The target is a ribosomal protein eL8/eL30/eS12/Gadd45 domain-containing protein from the TACK group.

Target sequence: MKDYIRSLSDFMQVVRRTGSAEYGLRSVKKHAGSAKLIITSNDLSQKEISDLEETVKSTRAVLIKLRDIAPAELGRAVGRQHPVRALAIISLGDADLEKFLESVKDLEESGALSVARSARRR

Starting minibinder: NSQEEVKRLEKELYQAFLDGDKEAFEEKLDELFEAFEEALGMPYSDLEFQDFLDYYRRLFKEKHGQ

The two are predicted to dock like this:
């Protein structure tokens, strides 16, 4: 469990330094159309999740739902002082999304998180 | 320093939460958010502030019914 928090934190350090992100569920909903990656904590309601999944279907965004990470833990991992229910990476900068996705592949297989990709992805 | 202020306000927010004192809880939320901005060194957007408020208000409502 802690291993992928470190991977996420390392990934987000590069995004913060060289890219851009939006923090919070309201911000994510507003910017989902331009997002490369959306990450959610474990506290979204089923309606909130369904709304995001519908939005992501029409975009190229990868959606990662973290089953075991609460908003406070996610906030700390992504460099915020406060709880974060969701975030959207708008520009990766130098961050390597595919390398990050490979680093969490075993956790997806174990059910600790889920990864959804758009059908429009080539 | 800014990090010590955040820790102090988090403790005070938690005490207001335990007391069920909604007015004190709301006051500490405002103070804590300002402390977060000071620790970060830049302002947060209005949307990020609203998400912060929504999160803590939901916790209070779940615990105390309001």
């Amino acid at each position: 469990m802690k291993d992928y928090i470190r991977s996420l934190s390392d990934f987000m350090q590069v995004v913060r330094r060289t890219g851009s992100a939006e923090y919070g569920l309201r911000s994510v909903k507003k910017h989902a159309g331009s997002a490369k990656l959306i990450i959610t904590s474990n506290d979204l309601s089923q309606k909130e999740i369904s709304d995001l999944e519908e939005t992501v279907k029409s975009t190229r965004a990868v959606l990662i739902k973290l089953r075991d990470i609460a908003p406070a833990e996610l906030g700390r991992a992504v460099g915020r002082q406060h709880p974060v229910r969701a975030l959207a990476i708008i520009s990766l900068g130098d961050a390597d999304l595919e390398k990050f996705l490979e680093s969490v592949k075993d956790l997806e297989e174990s059910g600790a998180l889920s990864v959804a990709r758009s059908a429009r992805r080539r | 320093n800014s990090q010590e202020e955040v820790k102090r306000l988090e403790k005070e927010l938690y005490q207001a939460f335990l007391d069920g004192d909604k007015e004190a809880f709301e006051e500490k939320l405002d103070e804590l958010f300002e402390a977060f901005e000071e620790a970060l060194g830049m302002p947060y957007s209005d949307l990020e502030f609203q998400d912060f408020l929504d999160y803590y208000r939901r916790l209070f409502k779940e615990k105390h019914g309001q």

All structures and binding effects described here are computed rather than measured.

The first design changes the binder's third helix: E to F at position 48, Y to V at 55 and R to Q at 58. The current lead, the starting sequence, has no reliable placement on the target, so its residues have no assignable contacts. The thing to know about this trio is that it weakens the predicted interaction. The variant cannot be placed either, and we drop it.

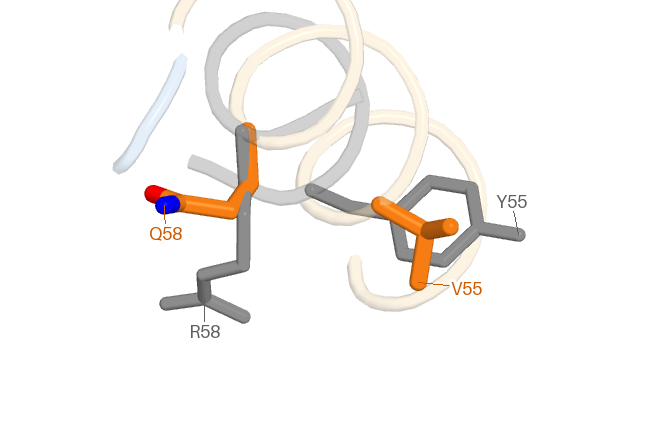
Y to V at 55 and R to Q at 58, old binder overlaid on the new pose, with old side chains gray, new ones orange and no target residue (otherwise blue) near enough to draw. Here and below, any dashes link polar atoms that lie close in one sampled model; the text counts only contacts that most of the models share.

Next, on the same helix, come L to M at position 47, Y to H at 55 and R to K at 58. In the modelled complex, this is an affinity-reducing change. The docking stays uncertain, and no single mutation can be blamed.

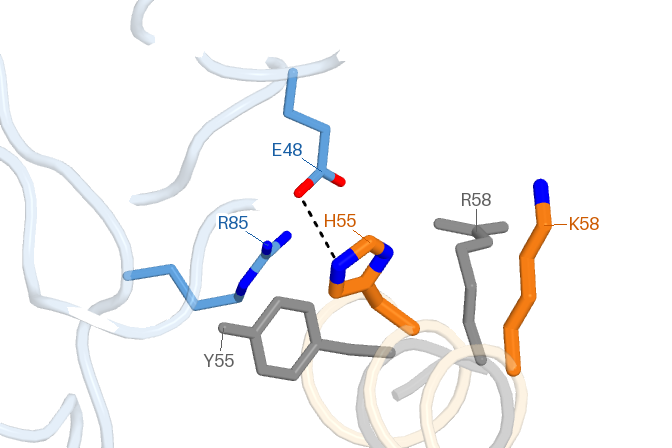
Y to H at 55 and R to K at 58, old binder overlaid on the new pose, with target E48 and R85.

D to L at position 51 trades a third-helix carboxylate for a hydrophobic branch. Honestly, the prediction looks like a step backward. The aspartate may be useful, but there is no dependable geometry to say how.

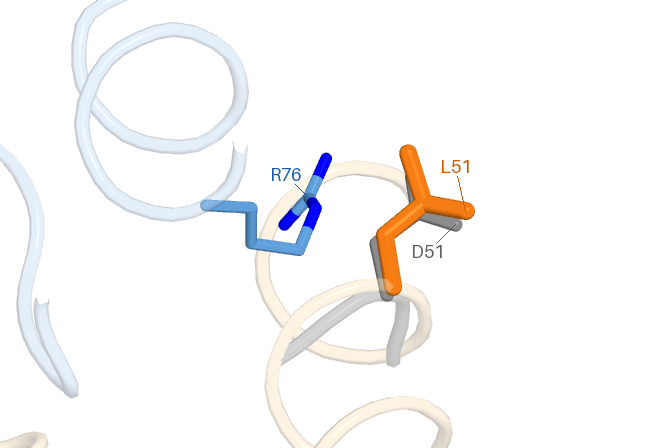
D to L at 51, old binder overlaid on the new pose, with target R76.

Another design combines Q to H at position 3 and E to D at 10, in the first helix, with D to E at 51. It is computed to be affinity-lowering. Both acidic positions keep their charge, but with the complex unresolved, the cause stays open.

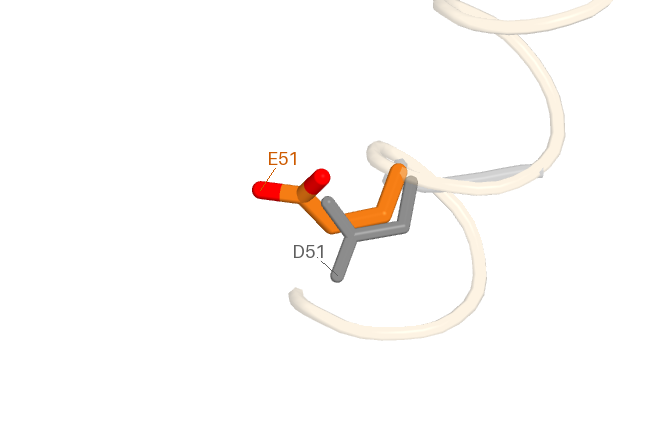
D to E at 51, old binder overlaid on the new pose, with no target residue in range.

In the second helix, F to M at position 36 replaces a ring with a flexible hydrophobic chain. The predicted consequence is preserved binding, and the current lead stays. M36 lies against target Q81 and H82, which suggests that this spot can use nonpolar bulk without requiring a ring.

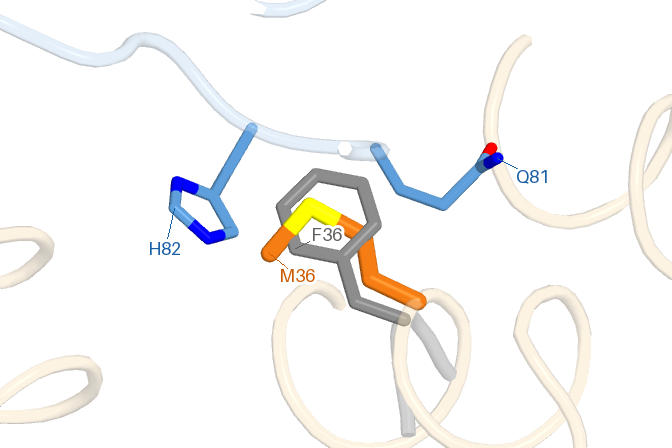
F to M at 36, with target Q81 and H82.

E to N at position 48 shortens a third-helix side chain and removes its charge. The modelled affinity probably sinks below that of the current lead. No trustworthy contacts emerge to tell us whether length or charge matters.

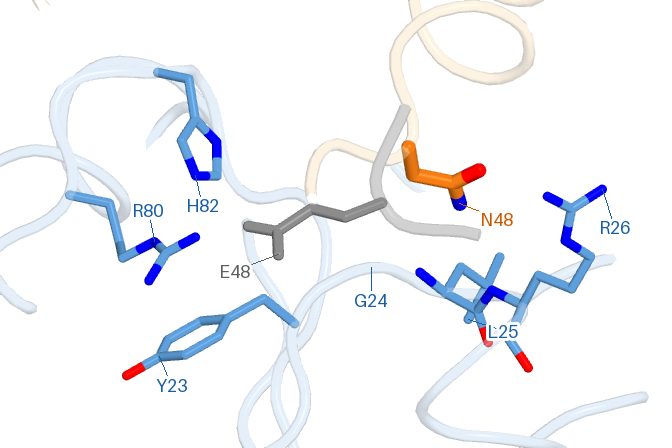
E to N at 48, with target Y23 through R26, R80 and H82.

Next door, L to V at position 47 introduces a smaller, beta-branched residue. This mutation is predicted to weaken the interaction. Valine reaches less far and suits a helix less well, though without a settled pose either explanation is a guess.

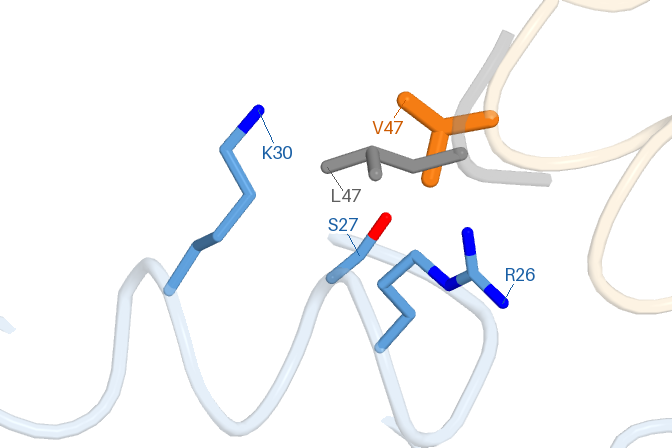
L to V at 47, with target R26, S27 and K30.

Now each helix takes a mutation: E to F at position 10, A to P at 39 and Q to R at 50. For the computed complex, the combination reduces affinity. Proline could disturb the end of the second helix, but its effect is not isolated and the binding mode remains unclear.

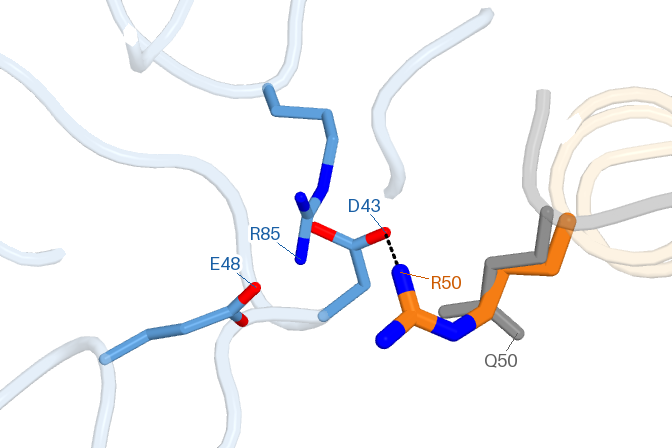
Q to R at 50, old binder overlaid on the new pose, with target D43, E48 and R85.

Q to W at position 3 comes with two third-helix mutations, L to I at 47 and F to Y at 52. Frankly, the modelled result looks like a setback. The binder finds no convincing orientation, so contacts cannot explain it.

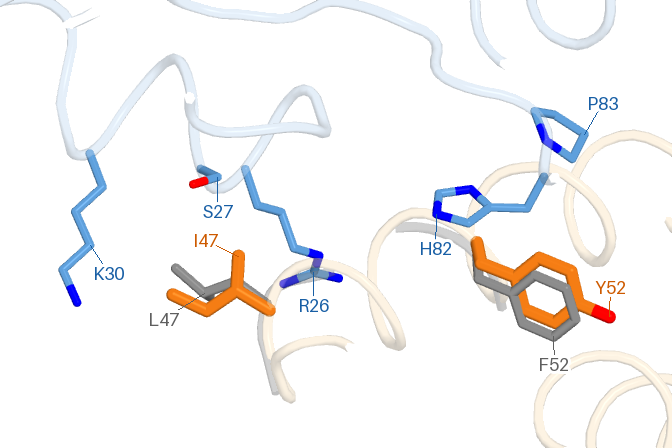
L to I at 47 and F to Y at 52, with target R26, S27, K30, H82 and P83.

L to I at position 47 appears again, now with F to W at 52 and D to N at 54. The prediction classes this design as affinity-lowering, again without a firm placement. The shared isoleucine or the extra bulk at 52 might account for both results, but neither is tested alone.

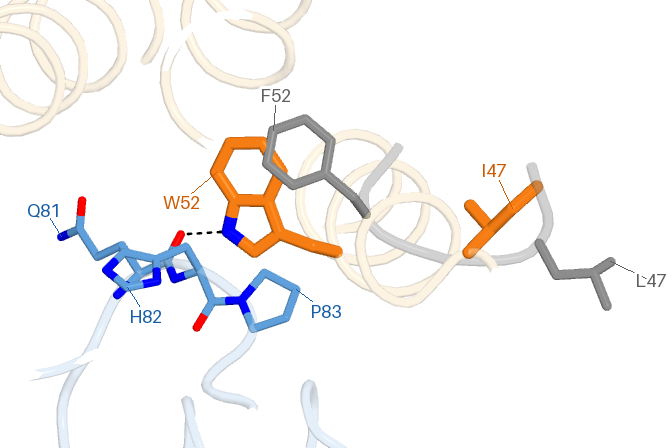
F to W at 52 and L to I at 47, old binder overlaid on the new pose, with target Q81, H82 and P83.

Y to F at position 56 removes just a hydroxyl from the third helix. The expected consequence is much the same binding, and the mutation is not kept. The pose remains doubtful, but the hydroxyl seems dispensable.

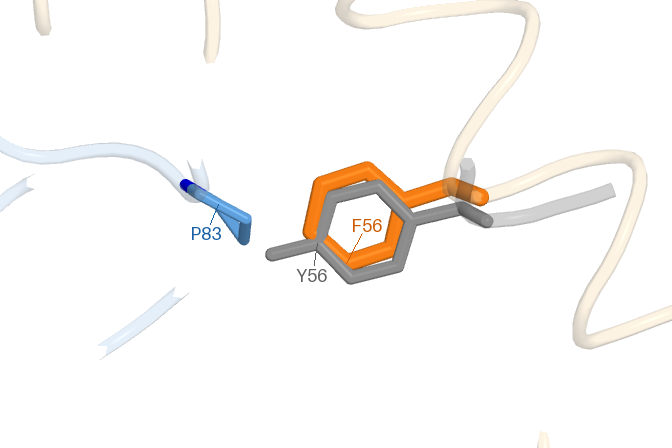
Y to F at 56, with target P83.

Y to L at position 56 removes the aromatic ring as well. Predicted affinity probably falls below that of the current lead, still the starting sequence. Set beside the phenylalanine result, this suggests that the ring's size or flat face matters, although no reliable contacts confirm it.

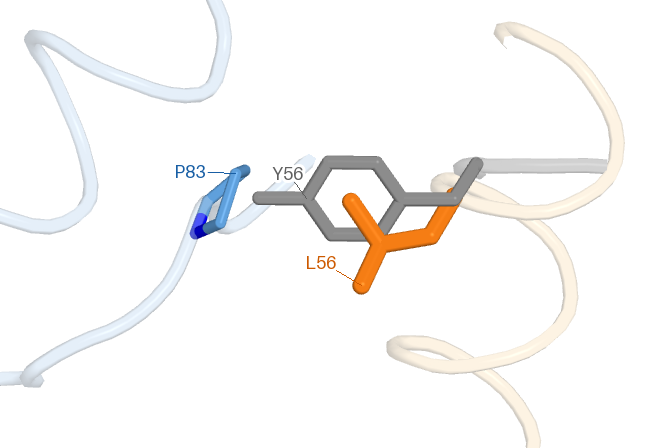
Y to L at 56, with target P83.

The next design has S to D at position 2 in the first helix, E to D at 34 in the second, and M to E at 42 in the following loop. The thing to know about this set is that it strengthens the predicted interaction, and all three mutations pass into the current lead. None of the new residues touches the target consistently, so direct contacts do not explain the gain. Added negative charge may suit the target's many basic residues, but we cannot apportion the credit.

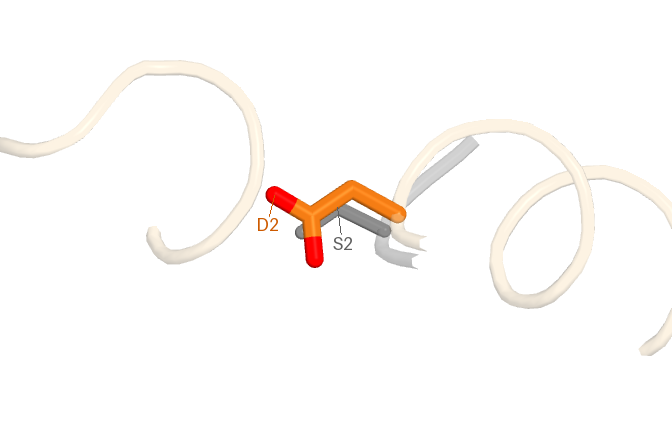
S to D at 2, with no target residue close enough to draw.

On that background comes E to M at position 37, a second-helix site where the glutamate has no steady partner on the target. In the modelled complex, this is a strongly affinity-enhancing change, and the design becomes the current lead. M37 itself only grazes target H82, but the interface shifts elsewhere. Binder L40 now rests against target R80, binder E42 forms salt bridges with target R16 and R80, and binder Y44 loses its contact with target H82. My inference is that replacing a charged side chain with a nonpolar one lets the helix end and loop settle against the arginines, since the methionine's own contact seems too slight for so large an effect.

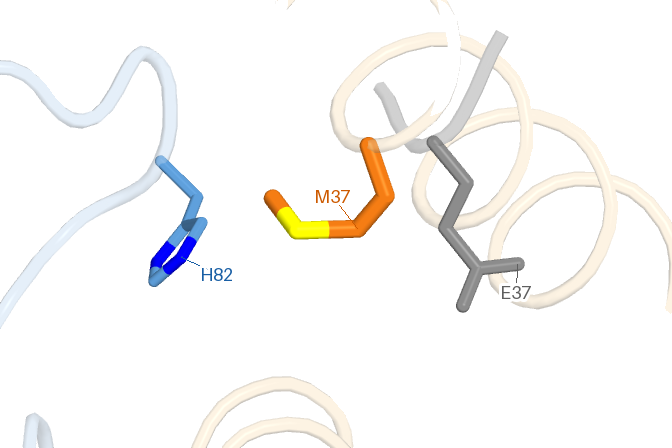
E to M at 37, with target H82.

D to E at position 51 is now tried alone. In the current lead, this third-helix aspartate nestles against target G24, L25 and R26 and hydrogen-bonds to the backbone of the latter two. Honestly, the prediction looks like a long step backward, and the aspartate stays. The variant no longer docks convincingly. Target L25 and R26 begin a helix, where exposed backbone amides typically welcome a carboxylate. Glutamate keeps the charge, but its extra methylene probably spoils the hydrogen-bond geometry.

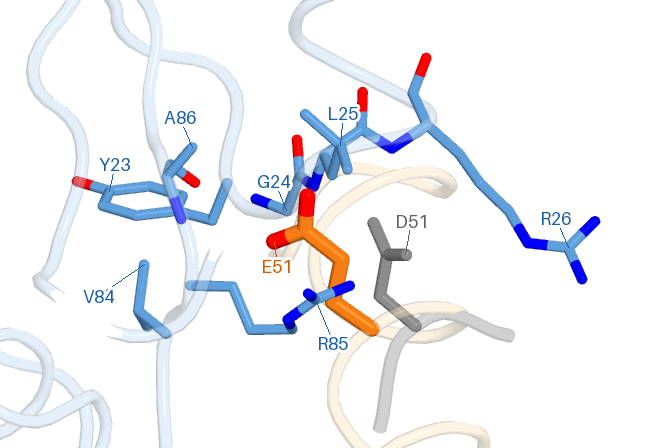
D to E at 51, variant overlaid on the earlier pose, with target Y23 through R26 and V84 through A86.

E to Y at position 48 replaces a glutamate that lies against target Y23 and H82, forms a salt bridge with R80 and hydrogen-bonds to H82. The variant is computed to be sharply affinity-lowering and is dropped. Its placement becomes uncertain. Tyrosine cannot supply the salt bridge, and asparagine, which fared worse here earlier, is also neutral, so the carboxylate is plausibly what this site needs.

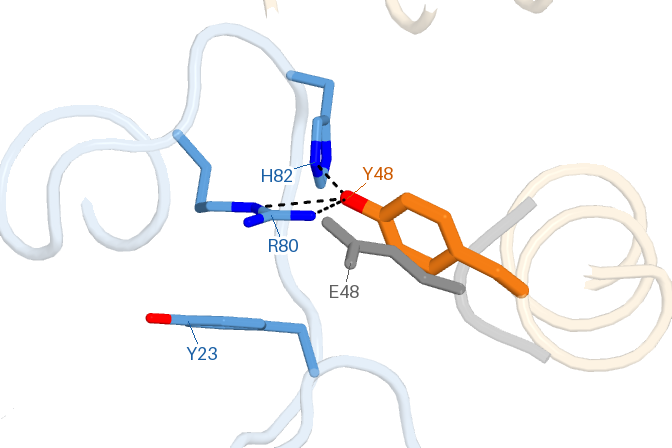
E to Y at 48, with target Y23, R80 and H82.

D to W at position 51 puts an indole where the aspartate meets the backbone of target L25 and R26. The predicted consequence is greatly weakened binding, so the current lead stands. No dependable pose survives. Tryptophan may well be too bulky, but given the leucine and glutamate results, the broader explanation is probably the loss of a short, well-placed hydrogen-bond acceptor.

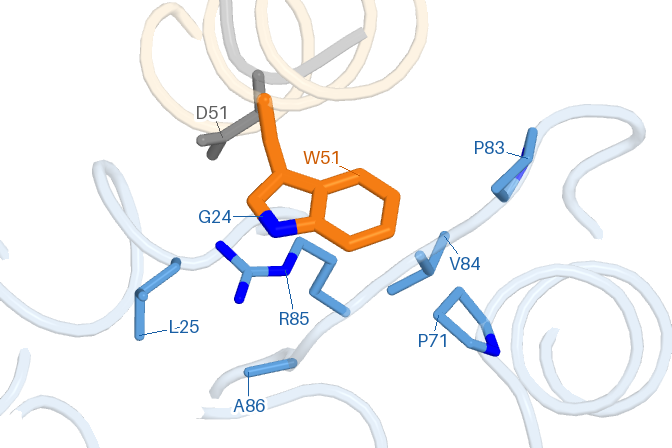
D to W at 51, variant overlaid on the earlier pose, with target G24, L25, P71 and P83 through A86.

Another design combines F to L at position 33, L to F at 47 and D to H at 51. Binder F33, in the second helix, just brushes target H82, while binder L47 leans on target R26 and K30, and binder D51 holds the target backbone. The modelled affinity probably sinks far below that of the current lead, and nothing is carried forward. The variant has no clear binding mode. Losing D51 could be enough, judging by the single mutations there, but the other two may contribute.

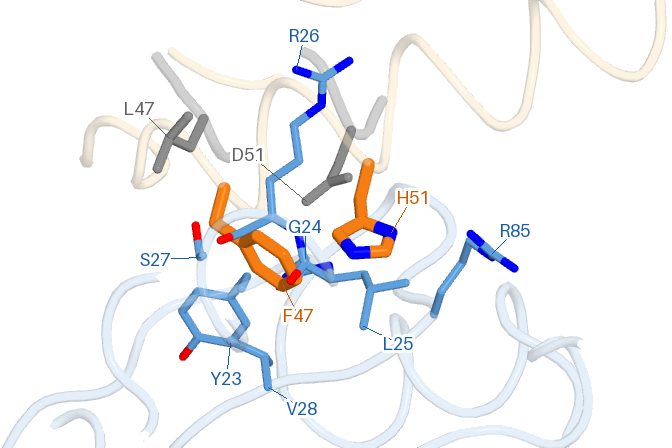
D to H at 51 and L to F at 47, variant overlaid on the earlier pose, with target Y23 through V28 and R85.

The best design overall carries S to D at position 2, E to D at 34, E to M at 37 and M to E at 42. It is predicted to bind far better than the start, with a confidently modelled interface.

Final sequence: NDQEEVKRLEKELYQAFLDGDKEAFEEKLDELFDAFMEALGEPYSDLEFQDFLDYYRRLFKEKHGQ

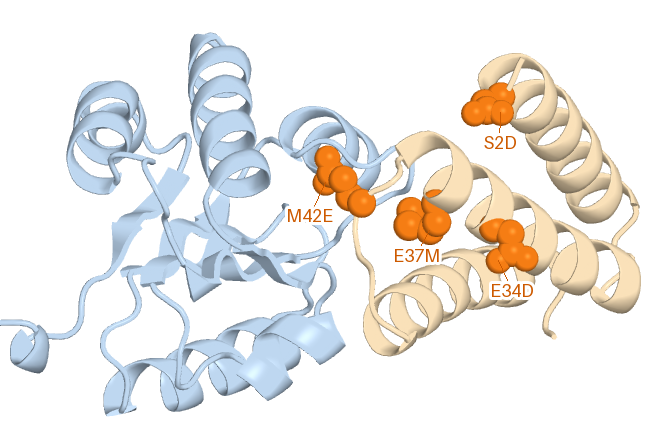
The final complex, target pale blue and binder pale orange, with side chains that differ from the start as orange spheres.

What the predictions favor against this target is a set of well-placed acidic side chains flanked by hydrophobic packing. The clearest preferences are aspartate at binder position 51, for the backbone of target L25 and R26, and glutamate at 48, for target R80 and H82. Glutamate at 42 pairs with target R16 and R80, an arrangement that appears once position 37 is methionine. Further salt bridges join binder D54 to target R26 and binder R58 to target D43. Hydrogen bonds link binder Q3 to target Q81 and the backbone of binder P43 to target R80. These further polar contacts are not tested individually.

For packing, the model puts binder L47 against target R26 and K30, binder L40 against target R80, and the binder's aromatic F36, F52, Y55 and Y56 along the target loop from Q81 to R85. In the starting background, methionine is tolerated at 36 and phenylalanine at 56, whereas valine at 47 and leucine at 56 are disfavored. Above all, the predictions argue against restoring glutamate at 37, neutralizing position 48 or replacing D51, even with a residue as similar as glutamate.